# Antibody contacts on ABC-three component system middle component 6

The target was ABC-three component system middle component 6, from Brevibacillus.

Target sequence: MKLTPNKHFNVQKSLLVKTTFLINILVSEPYVKFDELYRRYIAKDSGNDFKSFILALDLLFVLGKIRYFKDNDTIGLIINETK

Starting antibody Fv, numbered sequentially along each chain: VH: QVQLVQSGAEVKKPGSSVKVSCKASGYTFSDYLMHWVRQAPGQGLEWIGYIFPIFGVAEYNQKFKDKATITADESTNTAYMELSSLRSEDTAVYYCARLVAKSNYWGQGTLVTVSS VL: DIQMTQSPSTLSASVGDRVTITCSASSSVSNVHWYQQKPGKAPKLLIYTTSNLASGVPARFSGSGSGTEFTLTISSLQPDDFATYYCHQMGGSPPTFGQGTKVEVK

Predicted complex (target, then binder):
């Protein structure tokens, strides 16, 4: 699904860059512990924080790109050839 | 079946620019990062950058930040990489690739030769 | 950037030999991927996520490692295995390749 901005809402470019970084990690590691993903996110840029991390994850959830596995507190990329 | 088909070889003069295309088929183009990797003659692989087409956001190896511009056209399922201010050191085969942990696909490569 | 340093850079071997290639990362990475490349061809994925064989890759290839040290092993080298091998990390930013290991006929 493609995000299209409209005159009432704009997606910050910096948030999209941060979200794309999370995708880069998740394509190489299908299941990553929540806190480990956050640790890498923080390490990438000193301006990265928990609030922006959650916003980036929420964007990926809304787009249907990630799934949370509560049994082991992990996040995984949804790879779906039927989508 | 997934395919990445790149534009043909280019011969360029120093100081000019080139735009290499990579047309994707067999998968949902917008859902995956597209990487660009180069290989100078007789040398190893060097990551240039990637783009996430759904966001239109590209990220670059710092070495190439002022050299390469990566874009994507979702309507044609095509990624592009433009190289500017070409120098002889930019002579290389340039690959596009969809790199996912358990599956990845590479274009056939595009030779860009920079000579006077 | 995370530097990936392969050892050796060139390896001379005979058919039947056990070949081991190492990849050292300048800082800890979660996983490494291994590629094979023959002249004039794009790289081919052999091992993903450190130890998993990619589709169609013969069982004589294996991968292992963690932290900063990773290995690719070919248990019994075959004629088709003379090629250049690259390790690759994607979890750090930027993604980086090792410099390559050329496996050539002794």
């Amino acid at each position: 699904m493609k995000l299209t901005p409209n005159k009432h809402f704009n997606v910050q470019k910096s948030l999209l860059v941060k979200t794309t970084f999370l995708i880069n990690i998740l394509v190489s590691e299908p299941y990553v512990k929540f806190d480990e993903l956050y640790r890498r996110y923080i390490a990438k840029d000193s301006g990265n924080d928990f609030k922006s991390f959650i916003l980036a994850l929420d964007l990926l959830f809304v787009l249907g790109k990630i799934r949370y596995f509560k049994d082991n507190d992990t996040i995984g990329l949804i790879i779906n050839e039927t989508k | 079946q997934v395919q990445l088909v790149q534009s043909g070889a280019e011969v360029k003069k120093p100081g000019s620019s080139v735009k290499v295309s990579c047309k994707a088929s067999g998968y949902t183009f917008s859902d995956y990062l597209m990487h660009w990797v180069r290989q100078a003659p007789g040398q190893g692989l060097e990551w240039i950058g990637y783009i996430f087409p759904i966001f239109g956001v590209a990220e670059y190896n710092q070495k190439f930040k002022d050299k390469a511009t990566i874009t994507a056209d979702e309507s044609t399922n095509t990624a592009y990489m433009e190289l500017s201010s070409l120098r002889s050191e930019d002579t290389a085969v340039y690959y596009c690739a969809r790199l996912v942990a358990k599956s990845n696909y590479w274009g056939q490569g595009t030779l860009v030769t920079v000579s006077s | 950037d995370i530097q990936m340093t392969q050892s050796p850079s060139t390896l001379s071997a005979s058919v039947g030999d056990r070949v081991t290639i190492t990849c050292s990362a300048s800082s800890s990475v979660s996983n490494v991927h291994w590629y094979q490349q023959k002249p004039g061809k794009a790289p081919k994925l052999l091992i993903y996520t450190t130890s998993n064989l990619a589709s169609g890759v013969p069982a004589r290839f294996s991968g292992s490692g963690s932290g900063t040290e990773f290995t690719l092993t070919i248990s019994s080298l075959q004629p088709d295995d003379f090629a250049t091998y690259y390790c690759h990390q994607m979890g750090g930013s930027p993604p980086t390749f090792g410099q390559g290991t050329k496996v050539e006929v002794k």

All structures and binding changes here were predicted by computation, and none was measured.

## The helical face and its flanks

Consider heavy-chain L33T with light-chain S30T, a pair predicted to worsen binding greatly. Originally, heavy-chain L33 lay against the target's I23 and N24, and light-chain S30 hydrogen-bonded to its R40. The variant had no reliable bound structure from which to read new contacts. Threonine is shorter and more polar than leucine but bulkier than serine, so either site could have suffered. The starting design remained the running best.

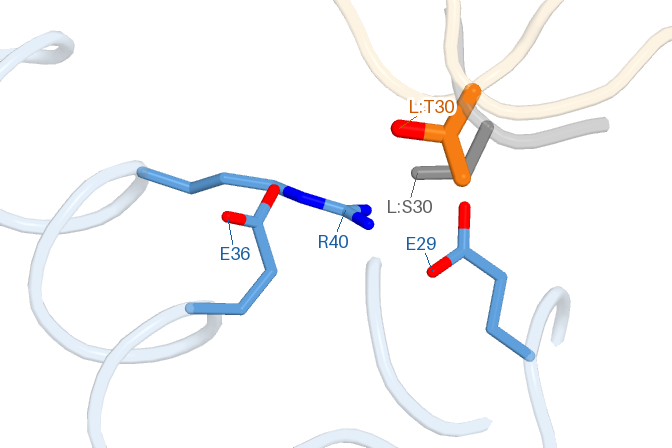
Light-chain S30T near E29, E36 and R40, with the variant laid onto the earlier pose, the old side chain gray, the new one orange and the target's residues blue. In every panel, a dashed line is a polar contact in that particular model; the text follows the consensus of the predictions, so the two can differ.

Should heavy-chain F52M and V57T be combined with light-chain S93Y, the prediction ran, recognition of the target would deteriorate sharply. Heavy-chain F52 had covered the target's T20 and I23, heavy-chain V57 had met its L16, V17 and T20, and light-chain S93 had hydrogen-bonded to its K44. No trustworthy arrangement emerged for the variant, which was dropped. Losing an aromatic ring, putting a hydroxyl against nonpolar residues and enlarging a small polar side chain were all plausible causes.

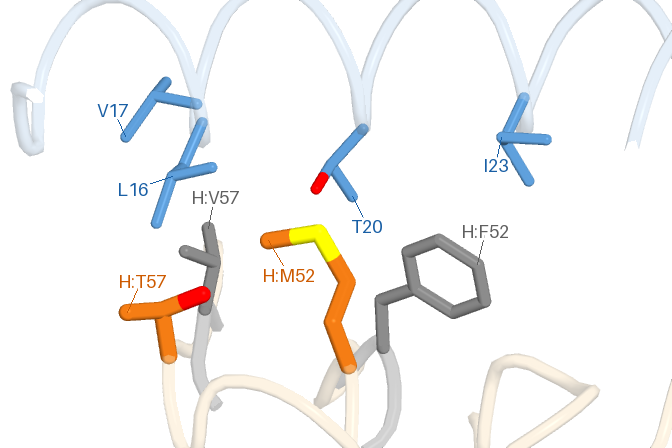
Heavy-chain F52M and V57T laid onto the earlier pose, beside the target's L16, V17, T20 and I23.

Swapped into the running best, heavy-chain F52Y and K102R with light-chain G92Y boosted predicted binding. Heavy-chain Y52 kept the phenylalanine's contacts with the target's T20 and I23, while heavy-chain position 102 had no stable partner as lysine or arginine. Light-chain Y92 rested against the target's R40, where glycine had made no lasting contact. Aromatic rings pair well with arginine, which offered an explanation, although this variant could not apportion the credit. All three changes were carried forward.

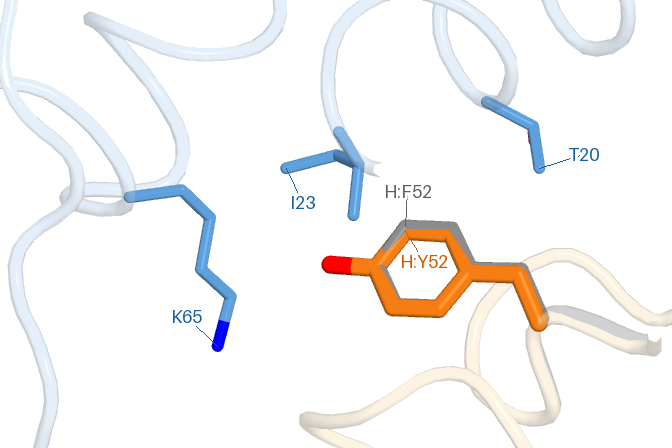
Heavy-chain F52Y with the target's T20, I23 and K65.

Under heavy-chain T28Q and light-chain G91L, predicted binding was worse. Heavy-chain position 28 made no consistent contact either way. Light-chain G91 had only grazed the target's I25, S28, E29 and R40, whereas leucine pressed against E29 and R40. Meanwhile, heavy-chain Y32 lost the target's I79, and light-chain S30 lost a hydrogen bond to its E29. A nonpolar side chain among these charges may have disturbed the fit, and neither change was kept.

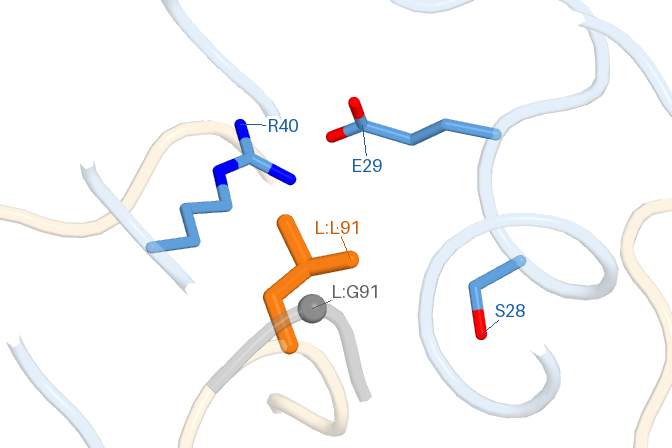
Light-chain G91L with the target's S28, E29 and R40.

## The heavy-chain loops and their light-chain neighbors

When it came to heavy-chain A101R, predicted binding stayed about where it was. Like alanine, this CDR-H3 arginine made a backbone-to-backbone hydrogen bond with the target's V27 and touched S28 and P30. It also reached E29 and bonded to the L26 backbone, while light-chain T49 gained a bond to the S28 backbone. However, heavy-chain F55 lost the target's L59, and heavy-chain S103 lost its bond to the target's E81. Gains and losses may have cancelled, and alanine stayed.

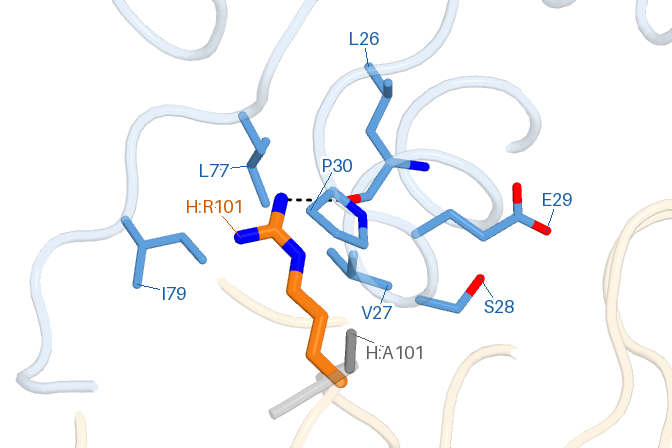
Heavy-chain A101R beside the target's L26, V27, S28, E29 and P30.

What heavy-chain F55I produced was far weaker predicted binding, with no convincing placement on the target. In CDR-H2, the phenylalanine had spanned the target's L16, T19, L59 and L63, a largely hydrophobic patch. Isoleucine is also hydrophobic, so this lone change suggested that the patch needed the reach and flat shape of the ring. Phenylalanine was retained.

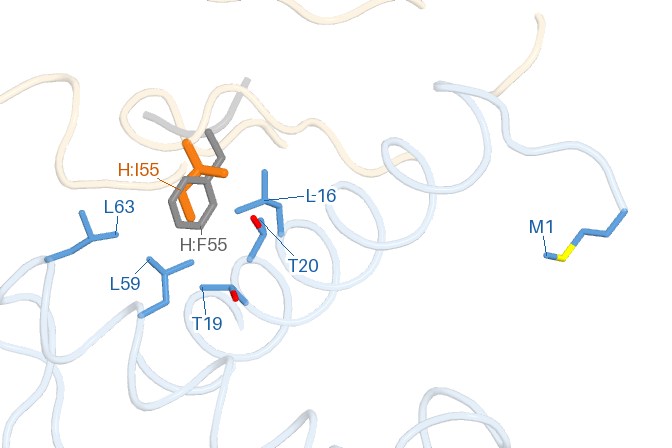
Heavy-chain F55I with the target's L16, T19, L59 and L63.

Consider next heavy-chain E59K with light-chain H33N, which greatly worsened predicted binding and left the complex unresolved. Heavy-chain E59 had only brushed the target's V17 and K44, and light-chain H33 its S28. Such light contacts explained little, but reversing the charge would have put a lysine near the target's K44, where repulsion was plausible. The histidine replacement could also have contributed, and both changes were discarded.

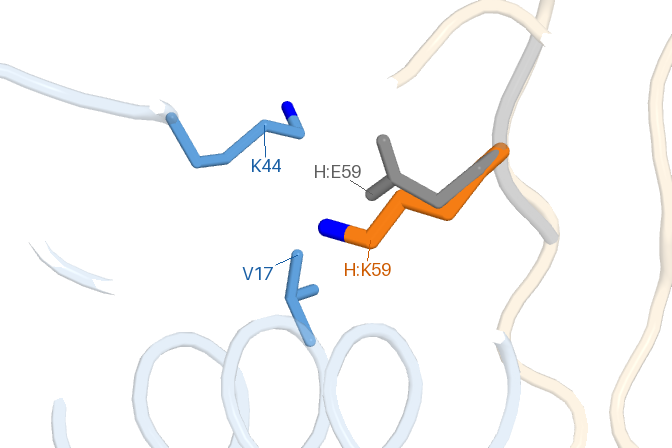
Heavy-chain E59K laid onto the earlier pose, near the target's V17 and K44.

Should heavy-chain Y32H and light-chain T49Q be made together, recognition was expected to improve. Heavy-chain Y32 had touched the target's I79 and bonded to the N80 backbone, whereas histidine lay against E81. Light-chain Q49 skimmed the target's S28 and P30, as threonine had, and also E29. Elsewhere, heavy-chain F55 lost the target's L59, and hydrogen bonds disappeared between heavy-chain S103 and target E81 and between the light-chain M90 backbone and target N24. The contacts did not account for the gain, but both changes entered the running best.

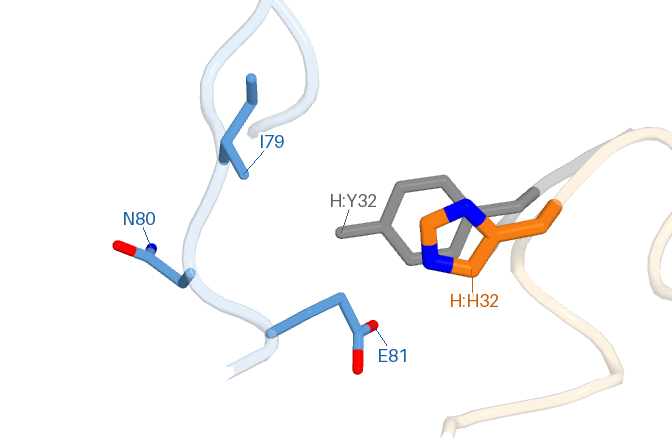
Heavy-chain Y32H with the target's I79, N80 and E81.

Swapped into the running best, heavy-chain Y52T and V100I with light-chain N31A severely impaired predicted binding, leaving no dependable model of the complex. Heavy-chain Y52 had sat firmly on the target's T20 and I23, whereas heavy-chain V100 and light-chain N31 had scarcely met its V27 and E29, respectively. Removal of the ring was the likeliest cause, though it was not isolated. None of these changes was kept.

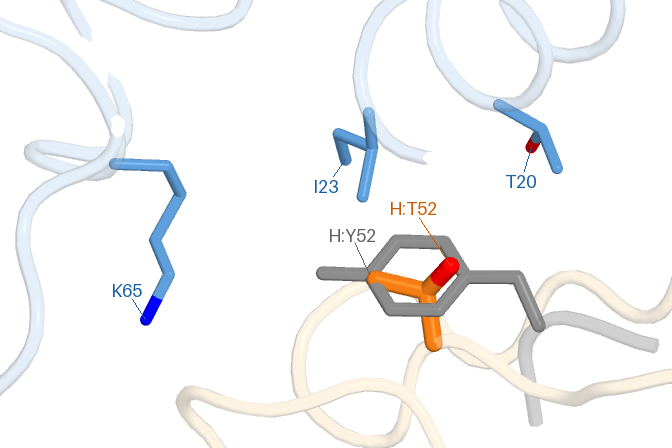
Heavy-chain Y52T with the target's T20, I23 and K65.

Under heavy-chain H35P and Y52T with light-chain S93N, predicted binding was far worse, again without a credible bound structure. Heavy-chain H35 had been at the margin of the target's N24, and light-chain S93 had leaned on its K44. Proline could have distorted the strand supporting CDR-H1. Still, every variant lacking a ring at heavy-chain position 52 had fared badly, consistent with the target's T20 and I23 needing aromatic cover. The running best stood.

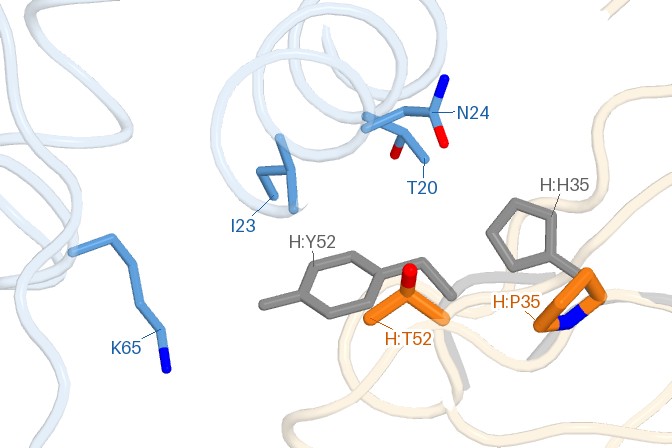
Heavy-chain Y52T and H35P laid onto the earlier pose, near the target's T20, I23, N24 and K65.

## The polar side of the interface

When it came to light-chain S30E, predicted binding got much worse, and the variant could not be placed with confidence. The CDR-L1 serine had hydrogen-bonded to both E29 and R40 of the target. A hydroxyl can donate and accept hydrogen bonds, so it can serve an acid and a base together. Glutamate could suit the arginine but would be expected to repel the acid. Serine stayed.

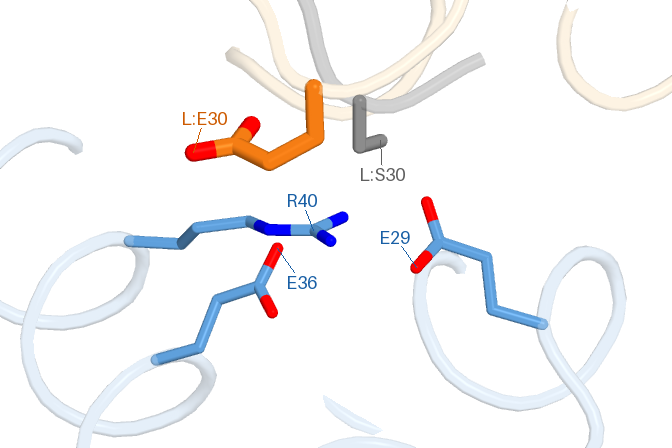
Light-chain S30E with the target's E29, E36 and R40.

What light-chain Y92F produced was weaker predicted binding. Both rings lay against the target's R40, so the observed contacts in the models did not explain the difference. Because only the hydroxyl had been removed, the result suggested that this charged surface favored a ring with a polar tip. Tyrosine was kept.

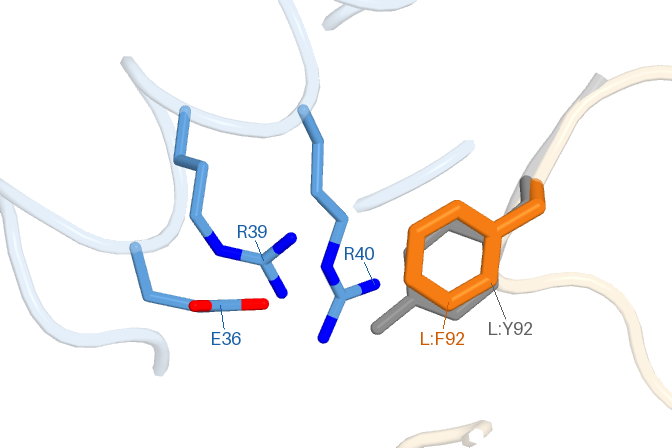
Light-chain Y92F with the target's E36, R39 and R40.

Consider heavy-chain E59M, which was predicted to worsen binding greatly and gave no reliable complex. In the running best, the glutamate by then formed a salt bridge with the target's K44. Methionine has similar reach but no charge. Together with the earlier lysine variant, this pointed to a need for an acid here, and the change was rejected.

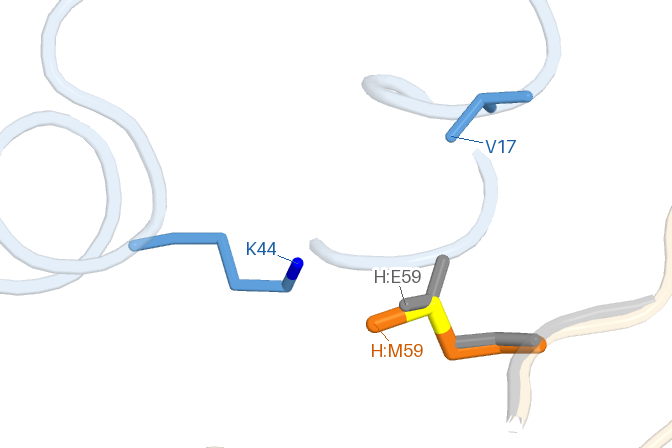
Heavy-chain E59M laid onto the earlier pose, near the target's V17 and K44.

## The interface center and its charged rim

Should heavy-chain L33M and light-chain M90Q be made, recognition was predicted to continue largely unaltered. Heavy-chain M33 added the target's T20 to leucine's contacts with I23 and N24. Light-chain Q90 kept methionine's contact with the target's S28 and hydrogen-bonded to both the side chain and backbone of N24. Heavy-chain H35 also bonded to N24, the heavy-chain D31 backbone bonded to the target's K65, and heavy-chain F55 regained its L59. These additions brought no clear benefit, perhaps because burying polar groups costs them their bonds to water. Neither change was adopted.

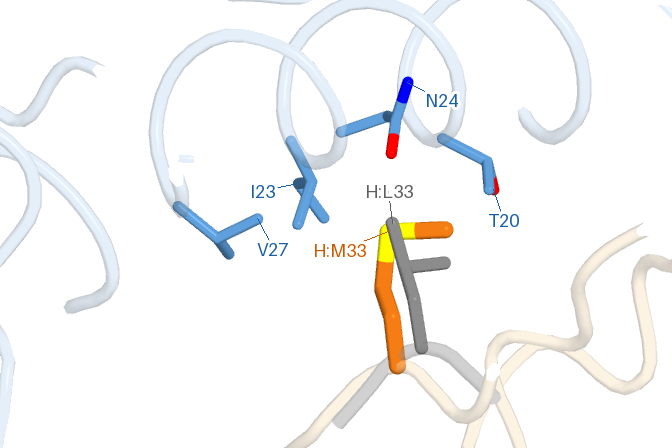
Heavy-chain L33M with the target's T20, I23, N24 and V27.

Swapped into the running best, heavy-chain V100E boosted predicted binding. Valine had hardly reached the target's V27, whereas the longer glutamate settled against it. No salt bridge appeared, so the benefit may have come from the side chain's nonpolar stem. Isoleucine had been tried here only alongside other changes and offered no clean comparison. Glutamate was carried forward.

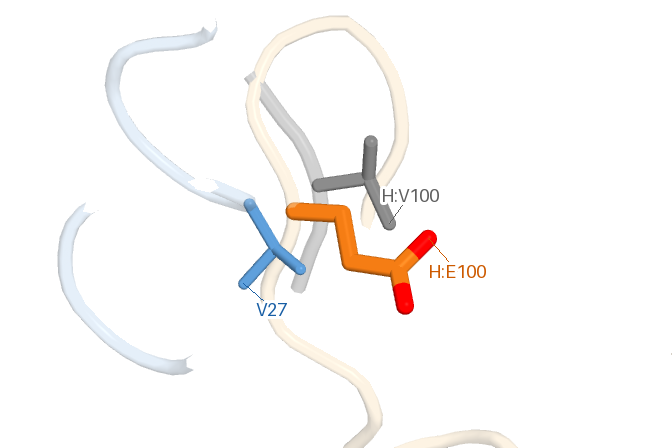
Heavy-chain V100E with the target's V27.

Under heavy-chain E59D, predicted binding was better. Aspartate preserved both the contact with the target's V17 and the salt bridge to its K44, and heavy-chain L33 gained contact with the target's T20. The shorter acid may have allowed a closer fit while supplying the charge that lysine and methionine could not. This variant became the running best.

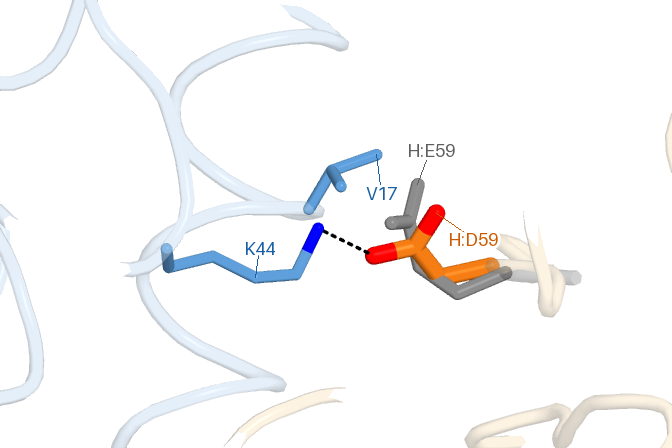
Heavy-chain E59D with the target's V17 and K44.

When it came to light-chain S30E in this newer background, predicted binding got worse, though less drastically than before. Serine's hydrogen bonds to the target's E29 and R40 gave way to a salt bridge with R40 and contact with E36. The glutamate also sat close to the negative charges of both E29 and E36. Repulsion probably outweighed the new ion pair, which would fit the earlier result as well. Serine was retained.

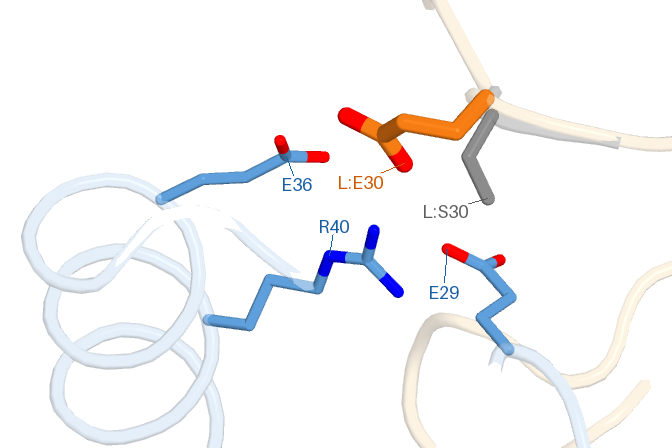
Light-chain S30E among the target's E29, E36 and R40.

## The complete interface

The best design overall carried heavy-chain Y32H, F52Y, E59D, V100E and K102R, with light-chain T49Q and G92Y. It was predicted to bind far better than the starting antibody, and its interface was modelled with confidence.

Final design: VH: QVQLVQSGAEVKKPGSSVKVSCKASGYTFSDHLMHWVRQAPGQGLEWIGYIYPIFGVADYNQKFKDKATITADESTNTAYMELSSLRSEDTAVYYCARLEARSNYWGQGTLVTVSS VL: DIQMTQSPSTLSASVGDRVTITCSASSSVSNVHWYQQKPGKAPKLLIYQTSNLASGVPARFSGSGSGTEFTLTISSLQPDDFATYYCHQMGYSPPTFGQGTKVEVK

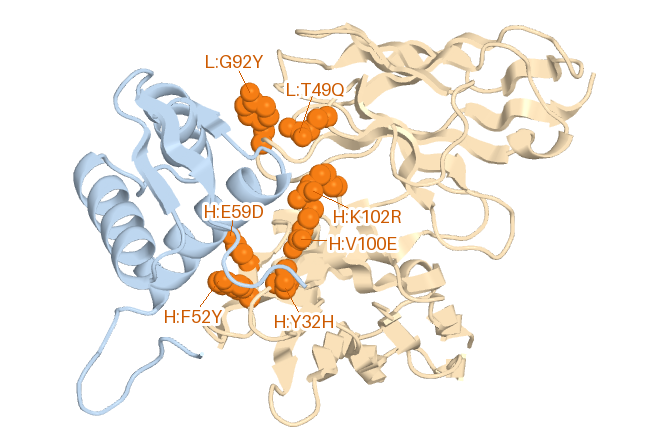
The whole final complex, with the target pale blue, the antibody pale orange and side chains that differ from the start as orange spheres.

On the target's helical face, the predictions favored aromatic and hydrophobic cover. Heavy-chain F55 lay over the target's L16, T19, I23 and L63, with heavy-chain Y52 over T20 and I23, supported by heavy-chain L33, Y50 and V57. Nearby, heavy-chain H35 hydrogen-bonded to the target's N24. The target's V27 was best served by the longer side chain of heavy-chain E100 and a backbone bond from heavy-chain A101, where arginine offered no net gain.

Around that face, the predictions favored carefully matched polar groups: a short acid at heavy-chain position 59 for the target's K44, with heavy-chain D31 pairing with its K65. The target's E29, E36 and R40 suited the small hydroxyl of light-chain S30 and the polar ring of light-chain Y92, which in the final model lay on R40 and hydrogen-bonded to E36. Light-chain G91 added a backbone bond to R40, and light-chain S93 touched the target's F21 and K44.

The predictions argued against losing the ring at heavy-chain position 55, the charge at heavy-chain 59 or the hydroxyl at light-chain 92, and against glutamate at light-chain 30. Less certainly, since other changes came with them, they disfavored nonaromatic residues at heavy-chain 52 and bulk at light-chain 91. Throughout, the modelled target preferred a fit in shape and local charge to extra contacts alone.